Designing a minibinder against a PadR family regulator

The target is a transcriptional regulator of the PadR family, a group of DNA-binding proteins widespread in bacteria. Its site combines two helical stretches with neighboring loops and strands.

Target sequence: MSLKHAVLAALLEGEASGYDLAKIFDVSVANFWAATPQQLYRELDKLAEAGLITARVVEQERRPNKRMFSLTEPGMRDLAAYTSTPPRPSAVRDELLVQVQACDEGDTAAVRGFVAQRMEASRAKLARYDRLREWMLAGRDEDAYLAEAERVGPYLTLMRGRFFEEENLRWGERALDVLDRRAAGRGQRGGTTETGPADARSAVTTTATATAEAAAGQPA

The starting binder has 63 residues in three helices: SPSEEAERLLAELDELRREGAPPSEILFRLYIVFAAVLETPPDSPEQEEFIERLREIRDEMRR

At the start, the binder's second helix lies against target D20, K23 and I24, and also against target R131, L132 and W135. Its third helix runs past target R131 to R140, and its first reaches target R63. Every structure and binding effect described here is predicted by computer, not measured.

Each trial alters the current lead, the highest-ranking design so far, and its substitutions carry forward only if it ranks higher. Target residues are marked as such, and all others are the binder's.

1. Q: Helix 2's I32 rests on target D20 and I24, and L38 on target R128, R131 and L132. What do I32Y and L38Y do? A: The design ranks far lower. The model cannot place it reliably on the target, so there are no contacts to read. One or both tyrosines may be too bulky.

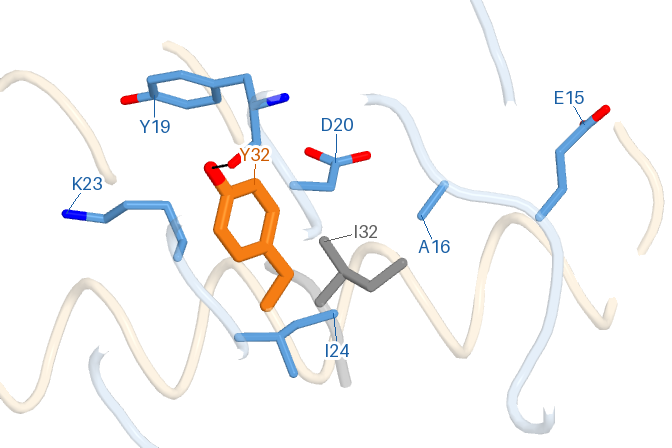
I32Y, with the old side chain gray, the new one orange, and target residues including D20, K23 and I24 blue. Throughout, dashed lines are the polar contacts of just the one model drawn; the discussion ignores those that don't recur across predictions.

2. Q: In helix 2, R29 forms a salt bridge with target D20, and I32 meets target D20 and I24. How do R29I and I32A fare? A: Binding is less likely, by the model. I29 only grazes target E15 and D20, while A32 keeps its partners with a smaller surface. Either the lost charge pair or the thinner packing could be responsible.

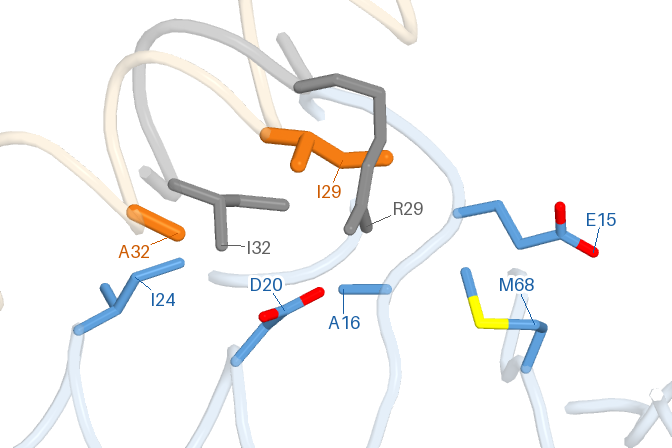
I32A and R29I, with target E15, D20 and I24.

3. Q: E12 brushes target Q60 and K66, F34 sits against target R131, L132 and W135, and helix 3's R58 engages target E134, W135 and A138. What about E12D, F34L and R58T? A: This version ranks lower. D12 has no lasting contact, L34 loses target R131, and T58 only skims target W135. The shorter side chains probably lack the reach.

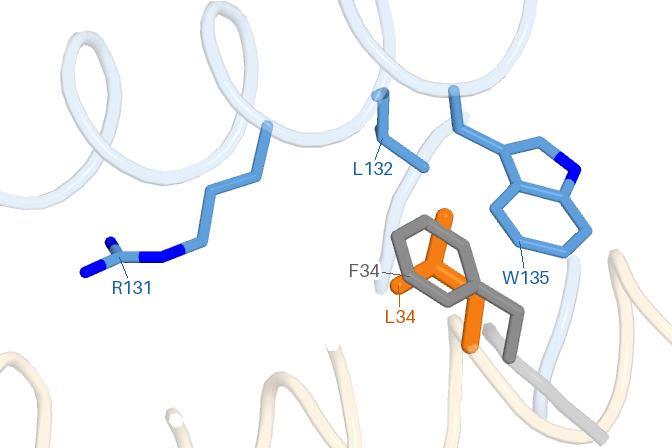
F34L, with target R131, L132 and W135.

4. Q: S24, early in helix 2, has no lasting contact with the target. What does S24K do? A: It ranks higher and becomes the current lead. K24 forms a salt bridge with target E150, so the likely benefit is a long, positive side chain reaching an acidic loop residue that serine could not.

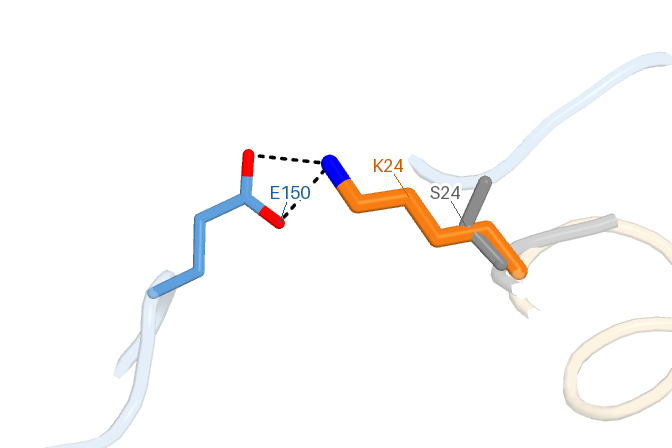
S24K, with target E150.

5. Q: R29 pairs with target D20, A36 grazes target K23, loop residue P42 rests on target R131, and R55 pairs with target E134. What follows from R29H, A36I, P42K and R55P? A: The result is far less likely to bind, by the model. I36 meets target K23 and P55 target W135, but both salt bridges vanish and K42 has no partner. Proline may also distort helix 3.

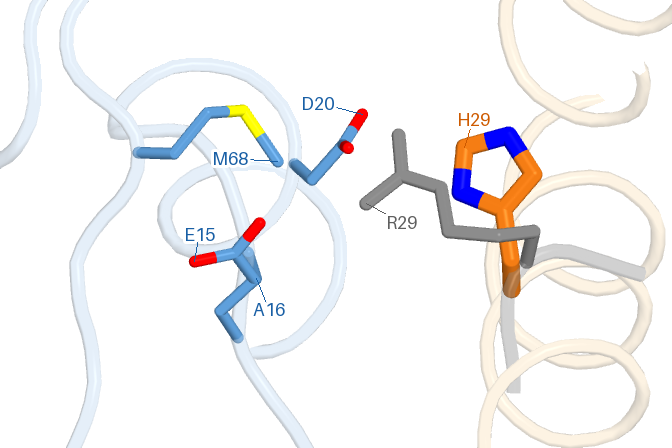
R29H, with target E15, A16 and D20.

6. Q: On helix 1, R8 lies against the similarly charged target R63 and L9 brushes target Y19, while helix 2's I32 covers target D20 and I24. How do R8Q, L9Y and I32R compare? A: They rank far lower. Q8 loses contact, Y9 still only brushes its neighbor, and R32 touches target A16 and I24 and hydrogen bonds to target E15's backbone. F28 loses target A16 and I24, suggesting that the arginine displaces it.

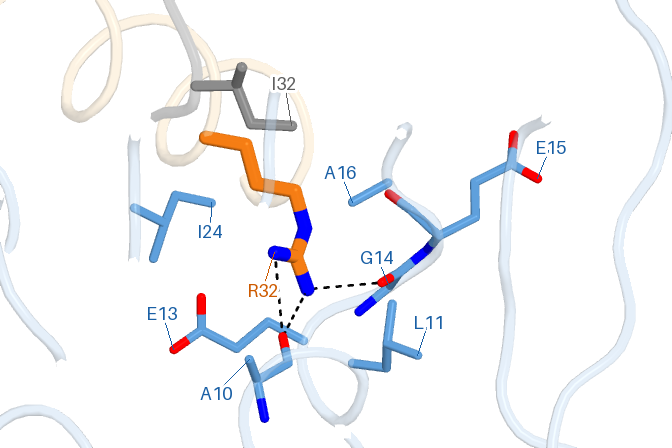
I32R, with target E15, A16 and I24.

7. Q: Y31 leans on target I24, and L38 on target V27, R131 and L132. What happens with Y31Q and L38Q? A: By the model, binding is much less likely. Q31 only skims target W135, and Q38 target V27, R128 and R131. Polar glutamine seems a poor substitute for leucine against this hydrophobic patch, though either substitution could be at fault.

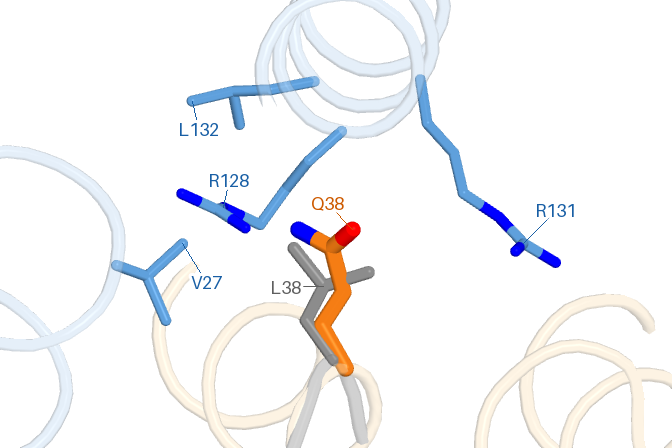
L38Q, with target V27, R128, R131 and L132.

8. Q: E39, late in helix 2, pairs with target K23 but sits near the negative target D26, and R55 pairs with target E134. What do E39M and R55K bring? A: The design ranks higher, and both join the current lead. M39 settles against target D26, V27 and R128, while K55 keeps the salt bridge and meets target W135. Replacing charge repulsion with packing may outweigh the lost pairing with target K23, though neither substitution is tested alone.

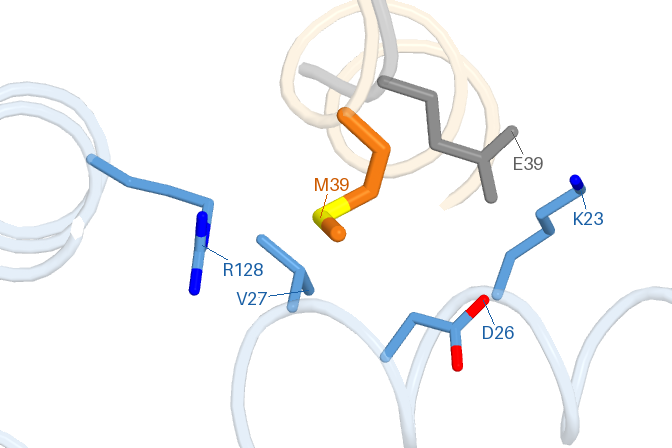
E39M, with target K23, D26, V27 and R128.

9. Q: K24, E48 and K55 form salt bridges with target E150, R131 and E134 respectively, and F34 spans target R131, L132 and W135. What about K24L, F34L, E48N and K55L? A: Together they rank lower. L24 loses contact, N48 hydrogen bonds to target R131, and L34 and L55 touch only target W135. The missing charge pairs and ring are all plausible costs.

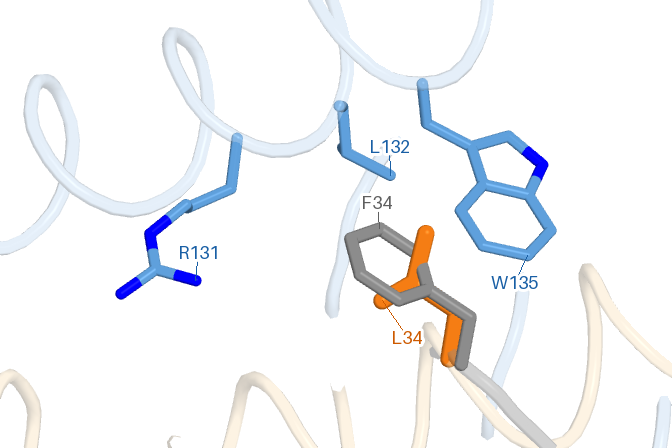
F34L, beside target R131, L132 and W135.

10. Q: Y31 now contacts target I24, S28 and L132, A35 meets target V27, V37 has no steady partner, and helix 3's I51 grazes target R131. How do Y31T, A35S, V37A and I51F fare? A: This design is more likely to bind, by the model, and becomes the current lead. T31 hydrogen bonds to target W135, S35 meets target K23 and V27, A37 stays clear, and F51 lies on target R131. An aromatic ring suits arginine's flat, charged end, but the credit cannot be divided.

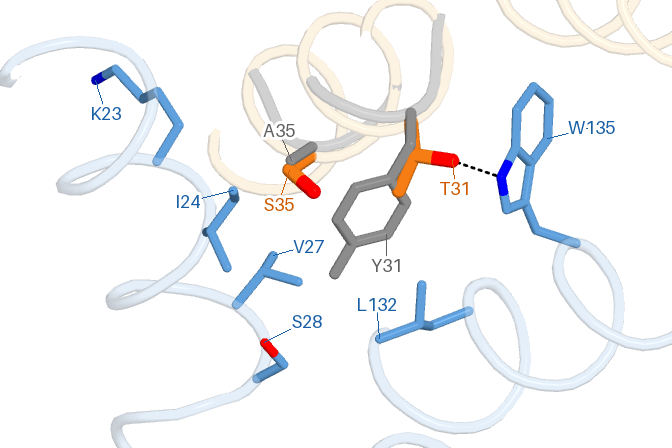
Y31T and A35S, with target K23, I24, V27 and W135.

11. Q: E5 rests on target Y19. Late in helix 3, R58 holds target W135 and A138, D59 brushes target A138, and R62 lies along target R140. What comes of E5K, R58A, D59E and R62I? A: The combination ranks far lower. Of these, only A58 keeps a contact, with target W135, and it cannot make arginine's hydrogen bond to that backbone. This end of the helix probably loses its anchor.

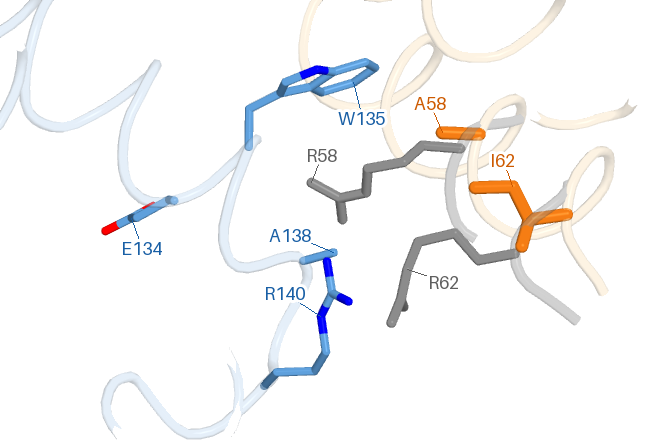
R58A and R62I, with target W135, A138 and R140.

12. Q: Along helix 2, L30 touches target W135, F34 target R131, L132 and W135, S35 target K23 and V27, and L38 target V27 and R131. What do L30M, F34I, S35Y and L38Y do? A: They make binding far less likely, by the model. M30 and I34 touch only target W135, while Y35 reaches target I24, S28 and L132 and Y38 hydrogen bonds to the target backbone. The added contacts don't explain the fall; crowding or the loss of F34's ring might.

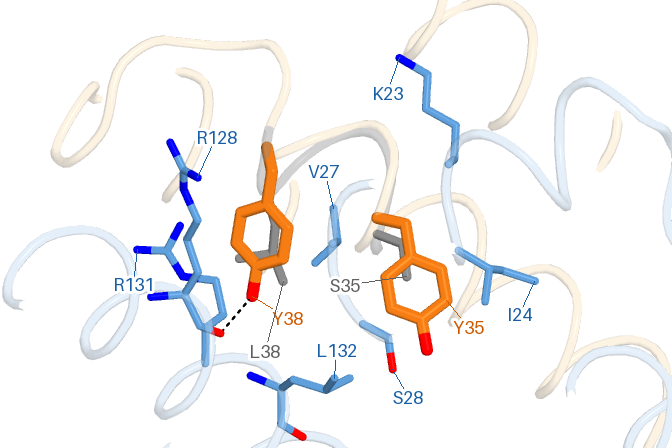
S35Y and L38Y, with target I24, V27, R128 and L132.

13. Q: E48 pairs with target R131, F51 lies against it, and R58 hydrogen bonds to target W135's backbone. How do E48R, F51M and R58L compare? A: They rank far below the current lead. R48 loses contact, M51 only skims target R131, and L58 touches target W135 without the hydrogen bond. Reversing the charge at 48 plausibly turns attraction into repulsion, compounding the other losses.

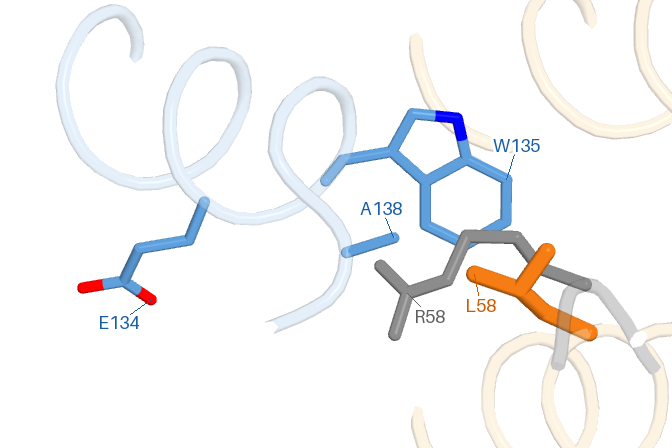
R58L, with target E134, W135 and A138.

14. Q: M39 sits against target D26, V27 and R128, F51 against target R131, and R58 against target W135 and A138. What about the reversions M39E and F51I, plus R58Q? A: The design ranks lower. E39 trades its packing for the old bridge to target K23, I51 only grazes target R131, and Q58 keeps the backbone hydrogen bond but loses target A138. Reduced packing is the likely cost.

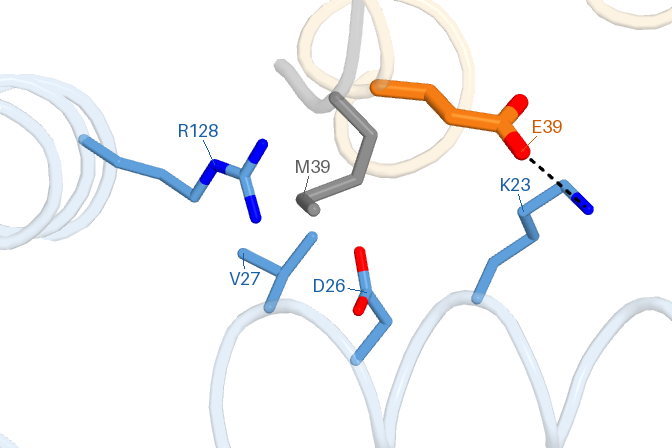
M39E, with target K23, D26, V27 and R128.

15. Q: E25, early in helix 2, has no steady partner on the target. What does E25Q do? A: The ranking is essentially unchanged, and the current lead stays. Q25 only brushes target E15, so the charge here appears to matter little.

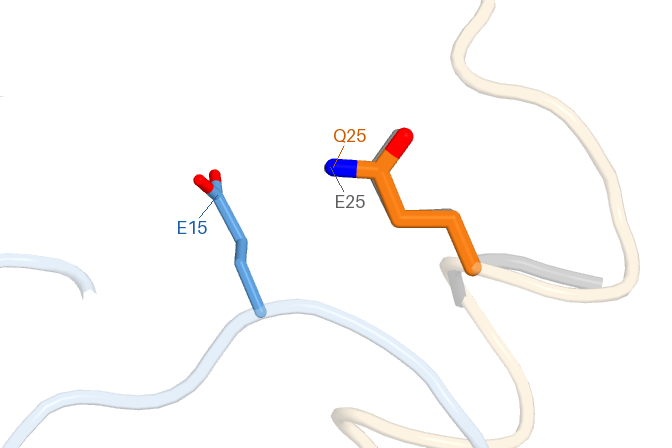
E25Q, with target E15.

16. Q: E48 and F51 both engage target R131, by charge and by packing. What happens with E48H and F51L? A: The variant is less likely to bind, by the model. H48 has no lasting contact and L51 hardly reaches target R131, suggesting that this arginine favors an acid, an aromatic ring or both as partners.

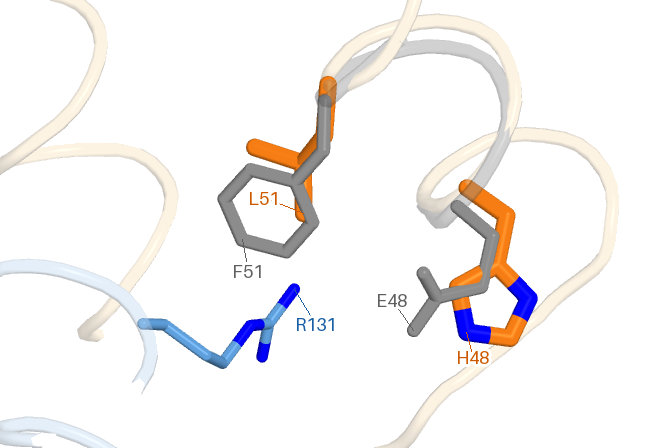
F51L and E48H, with target R131.

17. Q: F28 nestles against target E13, G14, A16 and I24, S35 meets target K23 and V27, L38 target V27 and R131, and R58 target W135 and A138. How do F28I, S35T, L38I and R58E fare? A: They rank much lower. I38 adds target R128 and L132, but I28 loses contact, T35 keeps only target V27, and E58 merely skims target W135. K24's salt bridge also disappears. These scattered losses probably outweigh the local gain.

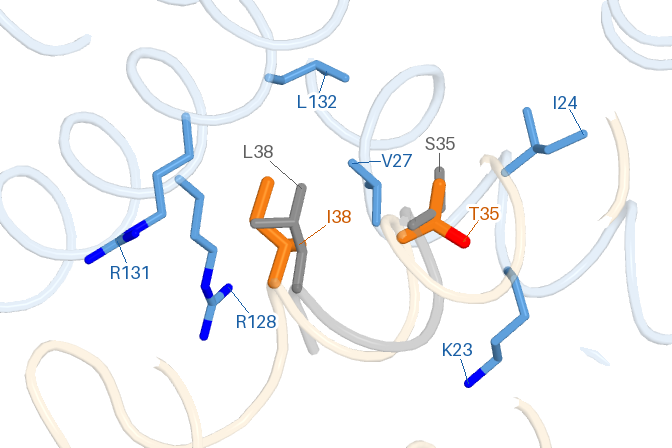
L38I and S35T, with target K23, V27, R128 and L132.

18. Q: E25 lacks a partner, F28 rests on target I24 and the loop around target G14, and L30 on target W135. What do E25Q, F28W and L30A bring? A: The design ranks higher and becomes the current lead. W28 hydrogen bonds to the backbone of target G14 and E15, A30 still meets target W135, and Q25 brushes target E15. Since E25Q alone changes little, the gain probably comes from tryptophan's ring NH, the smaller residue at 30, or both.

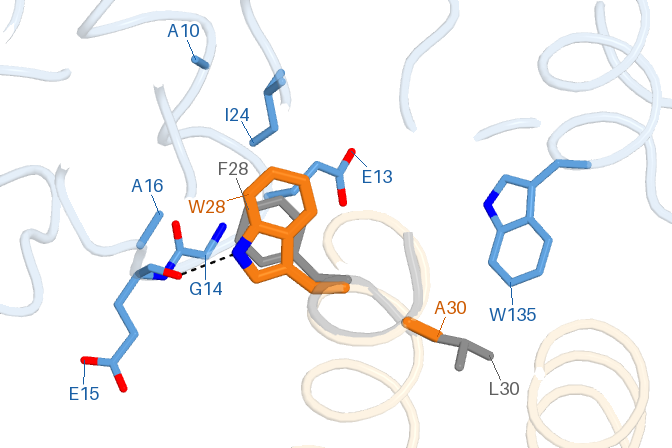
F28W and L30A, with target G14, E15, I24 and W135.

The best design overall comes from trial 18 and ranks far higher than the start, with a confidently predicted interface. It carries S24K, E25Q, F28W, L30A, Y31T, A35S, V37A, E39M, I51F and R55K.

Final sequence: SPSEEAERLLAELDELRREGAPPKQILWRATIVFSAALMTPPDSPEQEEFFERLKEIRDEMRR

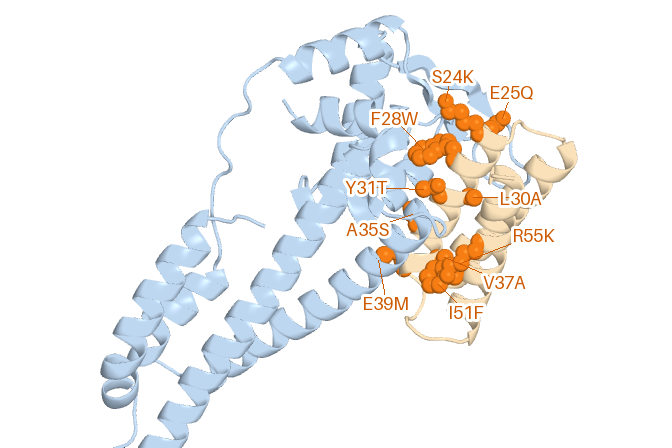
The final complex, with the target pale blue, the binder pale orange, and side chains that differ from the start as orange spheres.

Most substitutions come in groups, so the preferences at single positions are largely inferred. In helix 2, the predictions favor a large aromatic at 28 against the target's G14 loop, isoleucine at 32 on target I24, and phenylalanine at 34 across target R131, L132 and W135. They also favor leucine at 38 and methionine at 39 beside target V27, with small residues at 30, 31 and 35.

Around this core, the predictions favor complementary charges: K24 for target E150, R29 for target D20, E48 for target R131, and a positive residue at 55 for target E134. Helix 3 adds an aromatic ring at 51 against target R131 and an arginine at 58 that reaches target W135's backbone.

By the model, the things to avoid are tyrosines at 32, 35 or 38, glutamine at 38, proline within helix 3, losing the rings at 28, 34 or 51, shortening R58, and removing those surrounding salt bridges.